A lone histidine stands out among the leucines and glutamates of a largely helical site on the target, the mannose-specific PTS transporter subunit IIAB from Gammaproteobacteria.

Target sequence: MIGIIVVGHINFASGLRSAVEAIAGEQSCVEYIDFIPGMSTEQLEIHIRQAVEKCQTGEGVLVFTDVAGGSPCNRATAVMSDYSDMRVITGSNLPMIANACLERDATNLDELASLIVELGHHSIGLIDINNFVTEDKPNDMNDGL

Starting minibinder, 70 residues: SLEEEIRRRLERLRELARELGDSPEVRGIVERMERRFERFVPRNPDAQTALKQALDVRIARFERRLERAR

This is the structural model for those sequences.
């Protein structure tokens, strides 16, 4: 089973945990790290290393971070340089993490990472109300109420 | 319905898998998507949405592989 780590600013990781569990059910080998006020970036790196060791099963670890160039991403990248079987994804959203939990048990680390990045891009979009409601419906839906 | 949308996507994925030659890898992907449908879809609307998203990506990948093989 590929290990999963979610790390981000403040309650990014803990906030997503409850939503991921609603979609995917209770999950083993998933660790959540909040980068909170008062935590140094060195402490954050230690927490990431501890999470890697905790959720490594021999099939590698996939890390999800909130924003590129943020401390969670930078420290996860630093940890990744010490592990051949660790990959880091940034710009993470709920569909990516939930689907990683559901797809990871019959794939390898690189294939999972590739799939989830593509799924992340696919999951982002501007909703066009005309495509959603334009199948010969009248204009009475424009009240915005 | 979302369940009907998922069934159509599963049927499409199976069709594409046959066109790709049903290698162990391709067959394994189809079987995983079918197992997710049977285990989770009737019980959880959010799991249905997640499965549809995964199917859309898997279908797109199979379509690209077929296009490259031509």
């Amino acid at each position: 089973m590929i290990g999963i780590i979610v790390v981000g600013h403040i309650n990014f990781a803990s906030g997503l945990r409850s939503a991921v569990e609603a979609i995917a059910g209770e999950q083993s080998c998933v660790e959540y790290i909040d980068f909170i006020p008062g935590m140094s970036t060195e402490q954050l790196e230690i927490h990431i290393r501890q999470a890697v060791e905790k959720c490594q099963t021999g099939e590698g670890v996939l890390v999800f971070t909130d924003v590129a160039g943020g401390s969670p991403c930078n420290r996860a990248t630093a940890v990744m340089s010490d592990y051949s079987d660790m990959r880091v994804i940034t710009g993470s959203n709920l569909p990516m993490i939930a689907n990683a939990c559901l797809e990871r048990d019959a794939t390898n680390l690189d294939e999972l990472a590739s799939l989830i990045v593509e799924l992340g891009h696919h999951s982002i979009g501007l909703i066009d109300i005309n495509n959603f409601v334009t199948e010969d419906k009248p204009n009475d839906m424009n009240d915005g109420l | 319905s979302l369940e009907e949308e998922i069934r159509r996507r599963l049927e499409r994925l199976r069709e594409l898998a046959r066109e790709l030659g049903d290698s162990p890898e391709v067959r394994g992907i189809v079987e995983r998507m079918e197992r997710r449908f049977e285990r989770f879809v009737p019980r959880n609307p959010d799991a249905q949405t997640a499965l549809k998203q995964a199917l859309d990506v898997r279908i797109a990948r199979f379509e690209r592989r077929l296009e490259r093989a031509r």

All structures and changes in binding here are computed, not measured. Each candidate edits the working design, the best binder so far, and edit positions always refer to the binder.

Which binds more strongly, the starting design or a candidate with R to H at position 61?

Prediction: The starting design, by far. On binder helix 3, R61 hydrogen-bonds to target S114, rests against L115 and forms a salt bridge with E118. Histidine, shorter and mostly neutral, probably cannot do the same, though the candidate has no reliable pose to inspect.

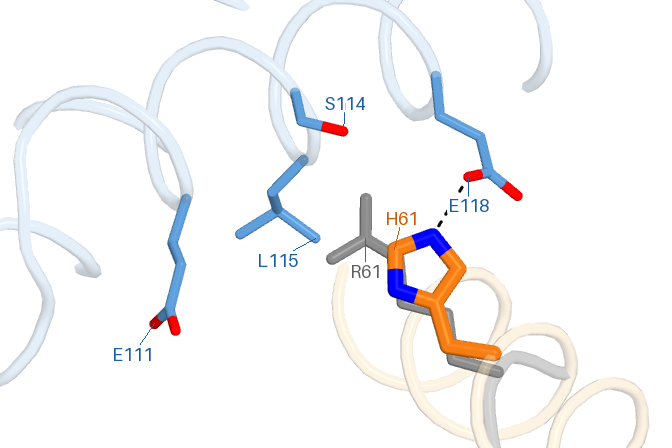
R to H at position 61, with the old side chain gray, the new one orange, and target S114, L115 and E118 blue. Only one of the repeated predictions is pictured each time, with dashes for its possible hydrogen bonds; some don't hold up in repeat predictions, and the text doesn't count them.

Is complex formation favoured or disfavoured by Q to L at position 53?

Prediction: Favoured. On helix 3, glutamine only grazes the target, whereas leucine settles against target P95, L119, H122 and S123. A nonpolar side chain seems to suit this partly hydrophobic patch. The edit joins the working design.

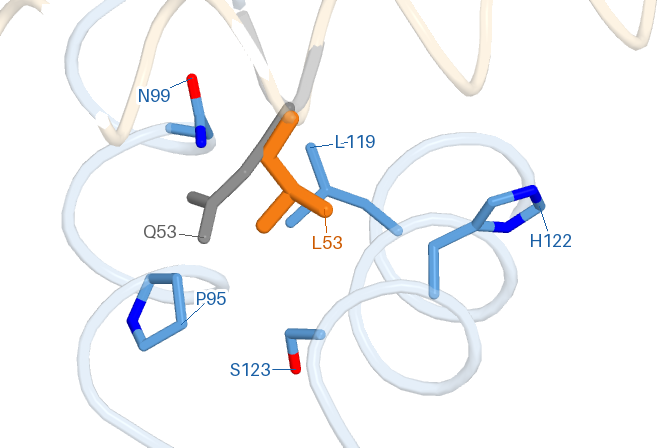
Q to L at position 53, with target P95, L119, H122 and S123.

Is a candidate better, worse or tied with R to Q at position 32, D to R at 56, V to D at 57 and R to V at 61?

Prediction: Far worse, and it cannot be placed with confidence. In the working design, R32 and R61 pair with target E103 and E118, while V57 lies against target L115, E118, L119 and H122. Removing those arginines and putting an acid near E118 could each hurt.

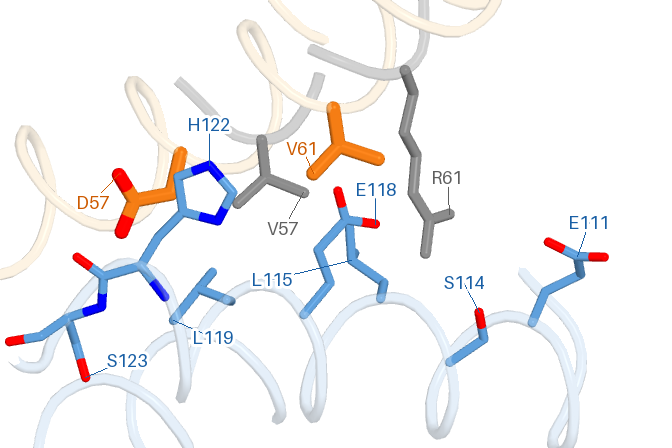
R to V at position 61 and V to D at 57, overlaid on the earlier pose, with target L115, E118 and L119.

Where does a candidate land relative to the working design with D to T at position 46, L to Y at 53, R to D at 61 and R to Q at 64?

Prediction: Far below it, with an uncertain pose. Binder R61 and R64 can no longer pair with target E118, which aspartate may repel. Tyrosine might also crowd the patch at target P95, but the effects cannot be separated.

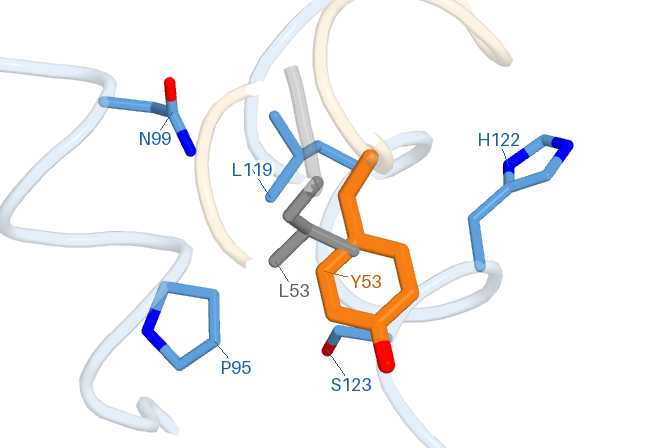
L to Y at position 53, with target P95, L119 and H122.

With L to N at position 53 and V to R at 57, is binding tightened or loosened?

Prediction: Greatly loosened, by the look of it. Both original side chains cover target L119 and H122. Polar replacements plausibly spoil that packing, although no dependable pose emerges to show it.

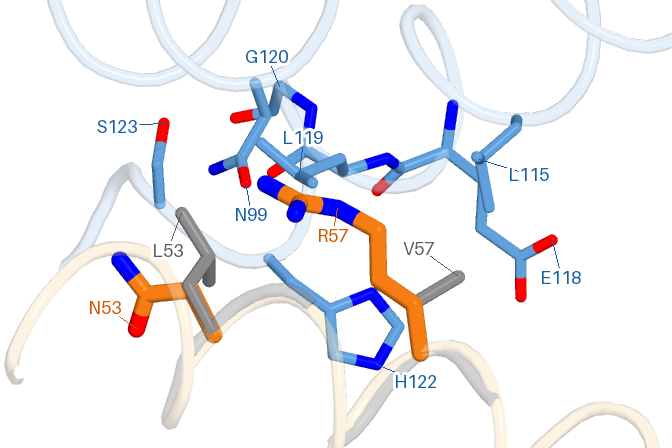
L to N at position 53 and V to R at 57, overlaid on the earlier pose, with target E118, L119 and H122.

Which binds more strongly, the working design or a candidate with A to V at position 50 and A to M at 54?

Prediction: The candidate appears stronger. On helix 3, V50 keeps its backbone hydrogen bond to target N99 and adds contact with I23 and A98. M54 reaches target N99, E103, L115 and L119, where alanine made little contact, although binder V57 loses target L115. The larger side chains probably fill spare room, and both edits are carried forward.

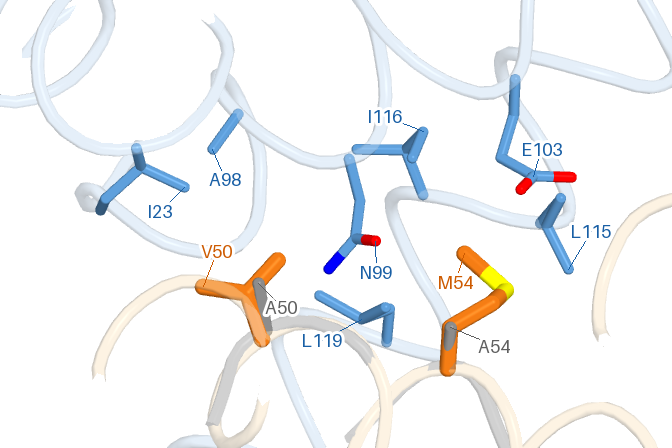
A to V at position 50 and A to M at 54, with target I23, A98, N99, L115 and L119.

Is complex formation favoured or disfavoured by R to Q at position 39, M to F at 54, R to K at 58 and R to M at 61?

Prediction: Strongly disfavoured. F54 keeps methionine's partners, and position 39 has no lasting contact either way. The likelier costs are at K58, which loses the salt bridge to target E103 despite its positive charge, and M61, which retains only target L115.

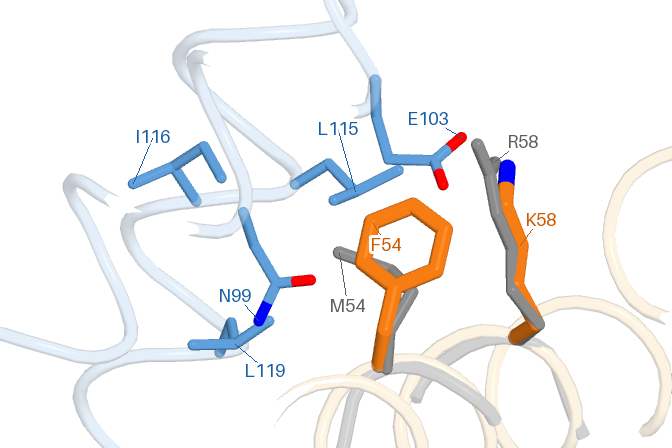
M to F at position 54 and R to K at 58, with target E103, L115 and L119.

Is the result better, worse or a tie with R to F at position 36, F to K at 40, D to E at 46 and M to E at 54?

Prediction: Far worse. On helix 2, F36 still meets target L102 but lacks arginine's bonds to N99 and E103. In the binder's loop, K40 gives up most of phenylalanine's contact with target L102. E54 hydrogen-bonds to target N99 but sits near E103, where repulsion is likely.

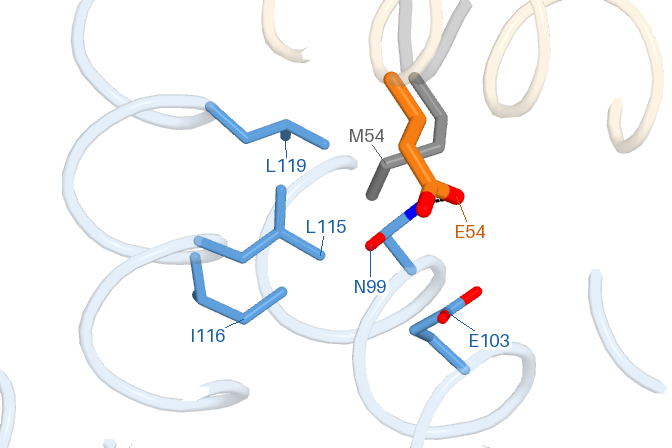
M to E at position 54, with target N99, E103 and L115.

Does a candidate land above or below the working design with R to H at position 32, M to Q at 33, P to R at 45 and D to G at 46?

Prediction: Above it. On helix 2, Q33 gains a hydrogen bond to target E103. Early in helix 3, R45 hydrogen-bonds to the backbone of target N142 and lies along G144 and L145, a tail that proline did not steadily engage. These gains may outweigh the salt bridge to target D105 lost at position 32, while G46 makes little contact. All four edits enter the working design, their individual shares unknown.

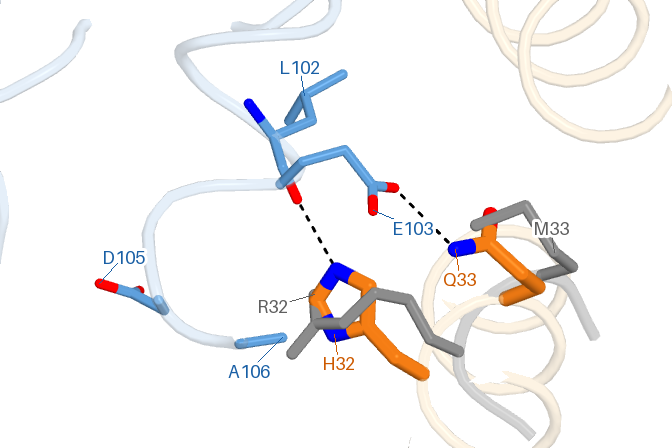
R to H at position 32 and M to Q at 33, with target L102, E103, D105 and A106.

Does binding tighten or loosen with R to Q at position 36, A to V at 47, L to F at 53 and R to W at 61?

Prediction: It appears to loosen sharply. Q36 and W61 still form hydrogen bonds, but the arginines' salt bridges to target E103 and E118 disappear. F53 also loses leucine's contact with target H122, so both charge and fit may contribute.

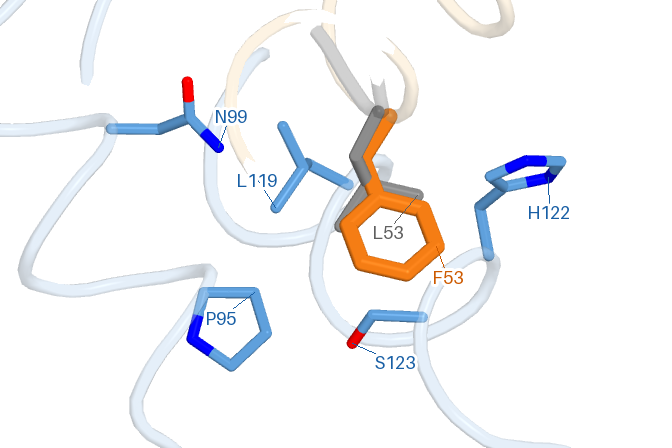
L to F at position 53, with target P95, L119, H122 and S123.

Which binds more strongly, the working design or a candidate with R to E at position 36, F to W at 40, V to A at 57 and R to I at 61?

Prediction: The working design, by a wide margin. W40 still meets target L102, but E36 forfeits the bonds to target N99 and E103. A57 falls short of target H122, and I61 merely leans on target E118. Lost charge pairing and thinner packing are plausible causes.

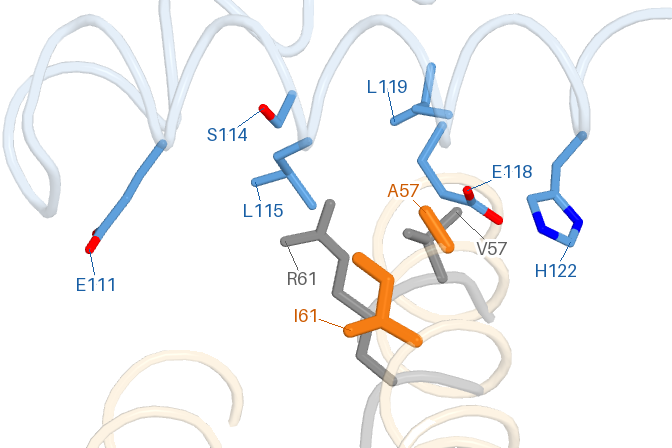
V to A at position 57 and R to I at 61, with target E118, L119 and H122.

Is complex formation favoured or disfavoured by R to Q at both positions 36 and 61?

Prediction: Disfavoured. The glutamines hydrogen-bond to the target's L102 backbone and E118, respectively, but neither can form a salt bridge. Binder R58 also loses its pairing with target E103. Neutral hydrogen bonds seem an incomplete substitute on this acidic surface.

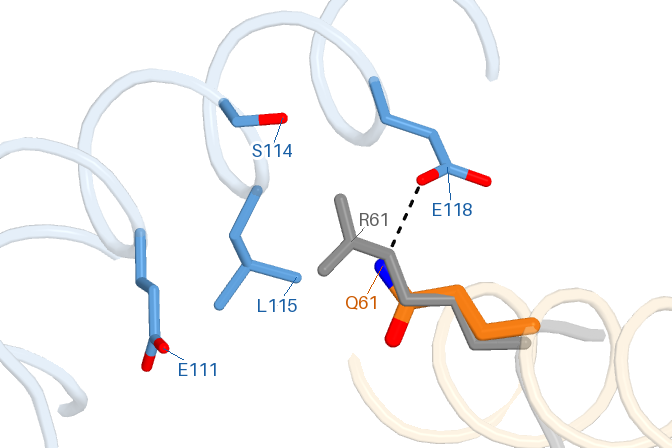
R to Q at position 61, with target S114, L115 and E118.

Is M to R at position 54 better, worse or a tie?

Prediction: Worse. R54 bonds to target N99 and E103 but loses methionine's contact with L115. Meanwhile, binder R36 gives up those same polar partners and turns to target D105. The new arginine apparently displaces existing interactions.

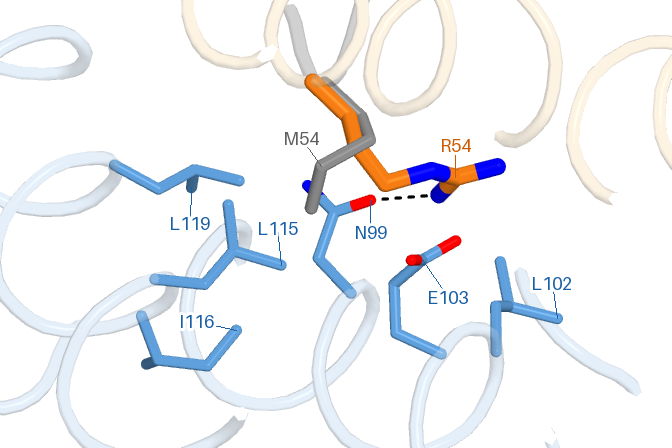
M to R at position 54, with target N99, E103 and L115.

Where does a candidate stand against the working design with Q to L at position 33, R to P at 45, A to Q at 47 and R to V at 61?

Prediction: Below it. L33 loses the hydrogen bond to target E103, P45 keeps only G144 of the target's tail, and V61 just brushes target E118. A new hydrogen bond from Q47 to the backbone of target I23 does not seem to compensate.

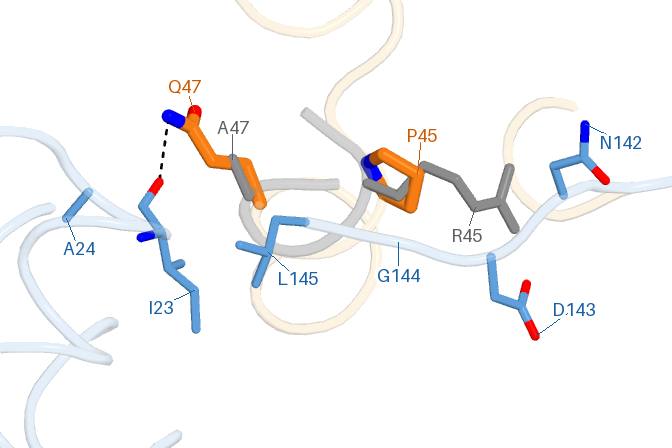
R to P at position 45 and A to Q at 47, with target I23, N142, G144 and L145.

With M to D at position 54, is binding tightened or loosened?

Prediction: Loosened, it seems. Aspartate still touches target E103 and L119 but no longer N99 or L115. It probably fills the space poorly while bringing a like charge close to E103.

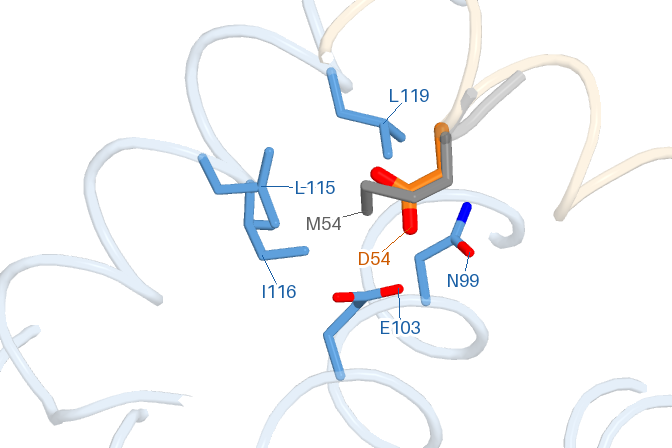
M to D at position 54, with target N99, E103, L115 and L119.

Which binds more strongly, the working design or a candidate with M to L at position 54?

Prediction: Neither, as they look about equivalent. Leucine meets target N99, E103, L115 and L119 just as methionine does, suggesting that nonpolar bulk matters more than sulfur. The working design keeps M54.

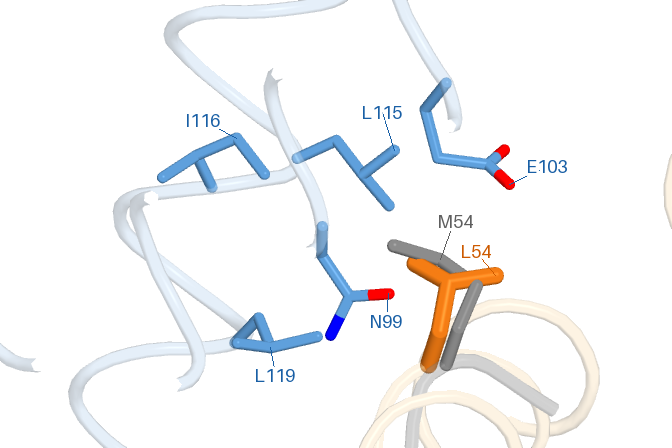
M to L at position 54, with target N99, E103, L115 and L119.

The best design overall carries H32, Q33, R45, G46, V50, L53 and M54. It is predicted to bind far better than the start, with a confidently modelled interface.

Final sequence: SLEEEIRRRLERLRELARELGDSPEVRGIVEHQERRFERFVPRNRGAQTVLKLMLDVRIARFERRLERAR

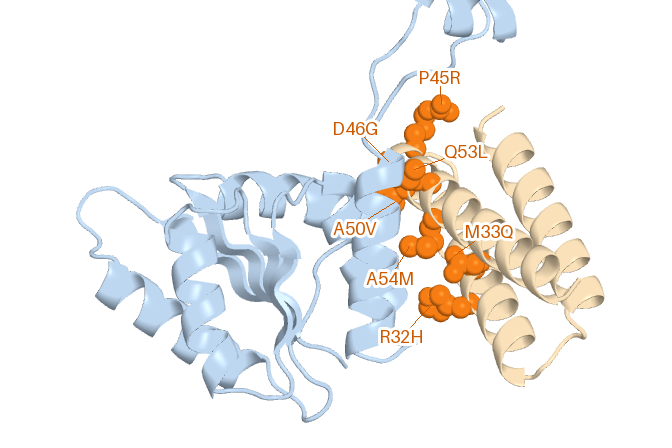
The final complex, with the target pale blue, the binder pale orange, and side chains that differ from the start as orange spheres.

The predictions favour a nonpolar face on binder helix 3: valine at 50 and 57, leucine at 53, and methionine or leucine at 54, together covering target I23, P95, L115, L119 and H122. Around it they favour arginines, at 36 and 58 for target E103 and at 61 and 64 for target E118, though only R61 is tested alone. Binder F40 covers target L102, while Q33 and R45, favoured as part of a group of edits, add hydrogen bonds to target E103 and the tail. The predictions argue against either charge at 54 and, less directly, against polar residues at 53 and 57 or giving up the arginines that pair with E103 and E118.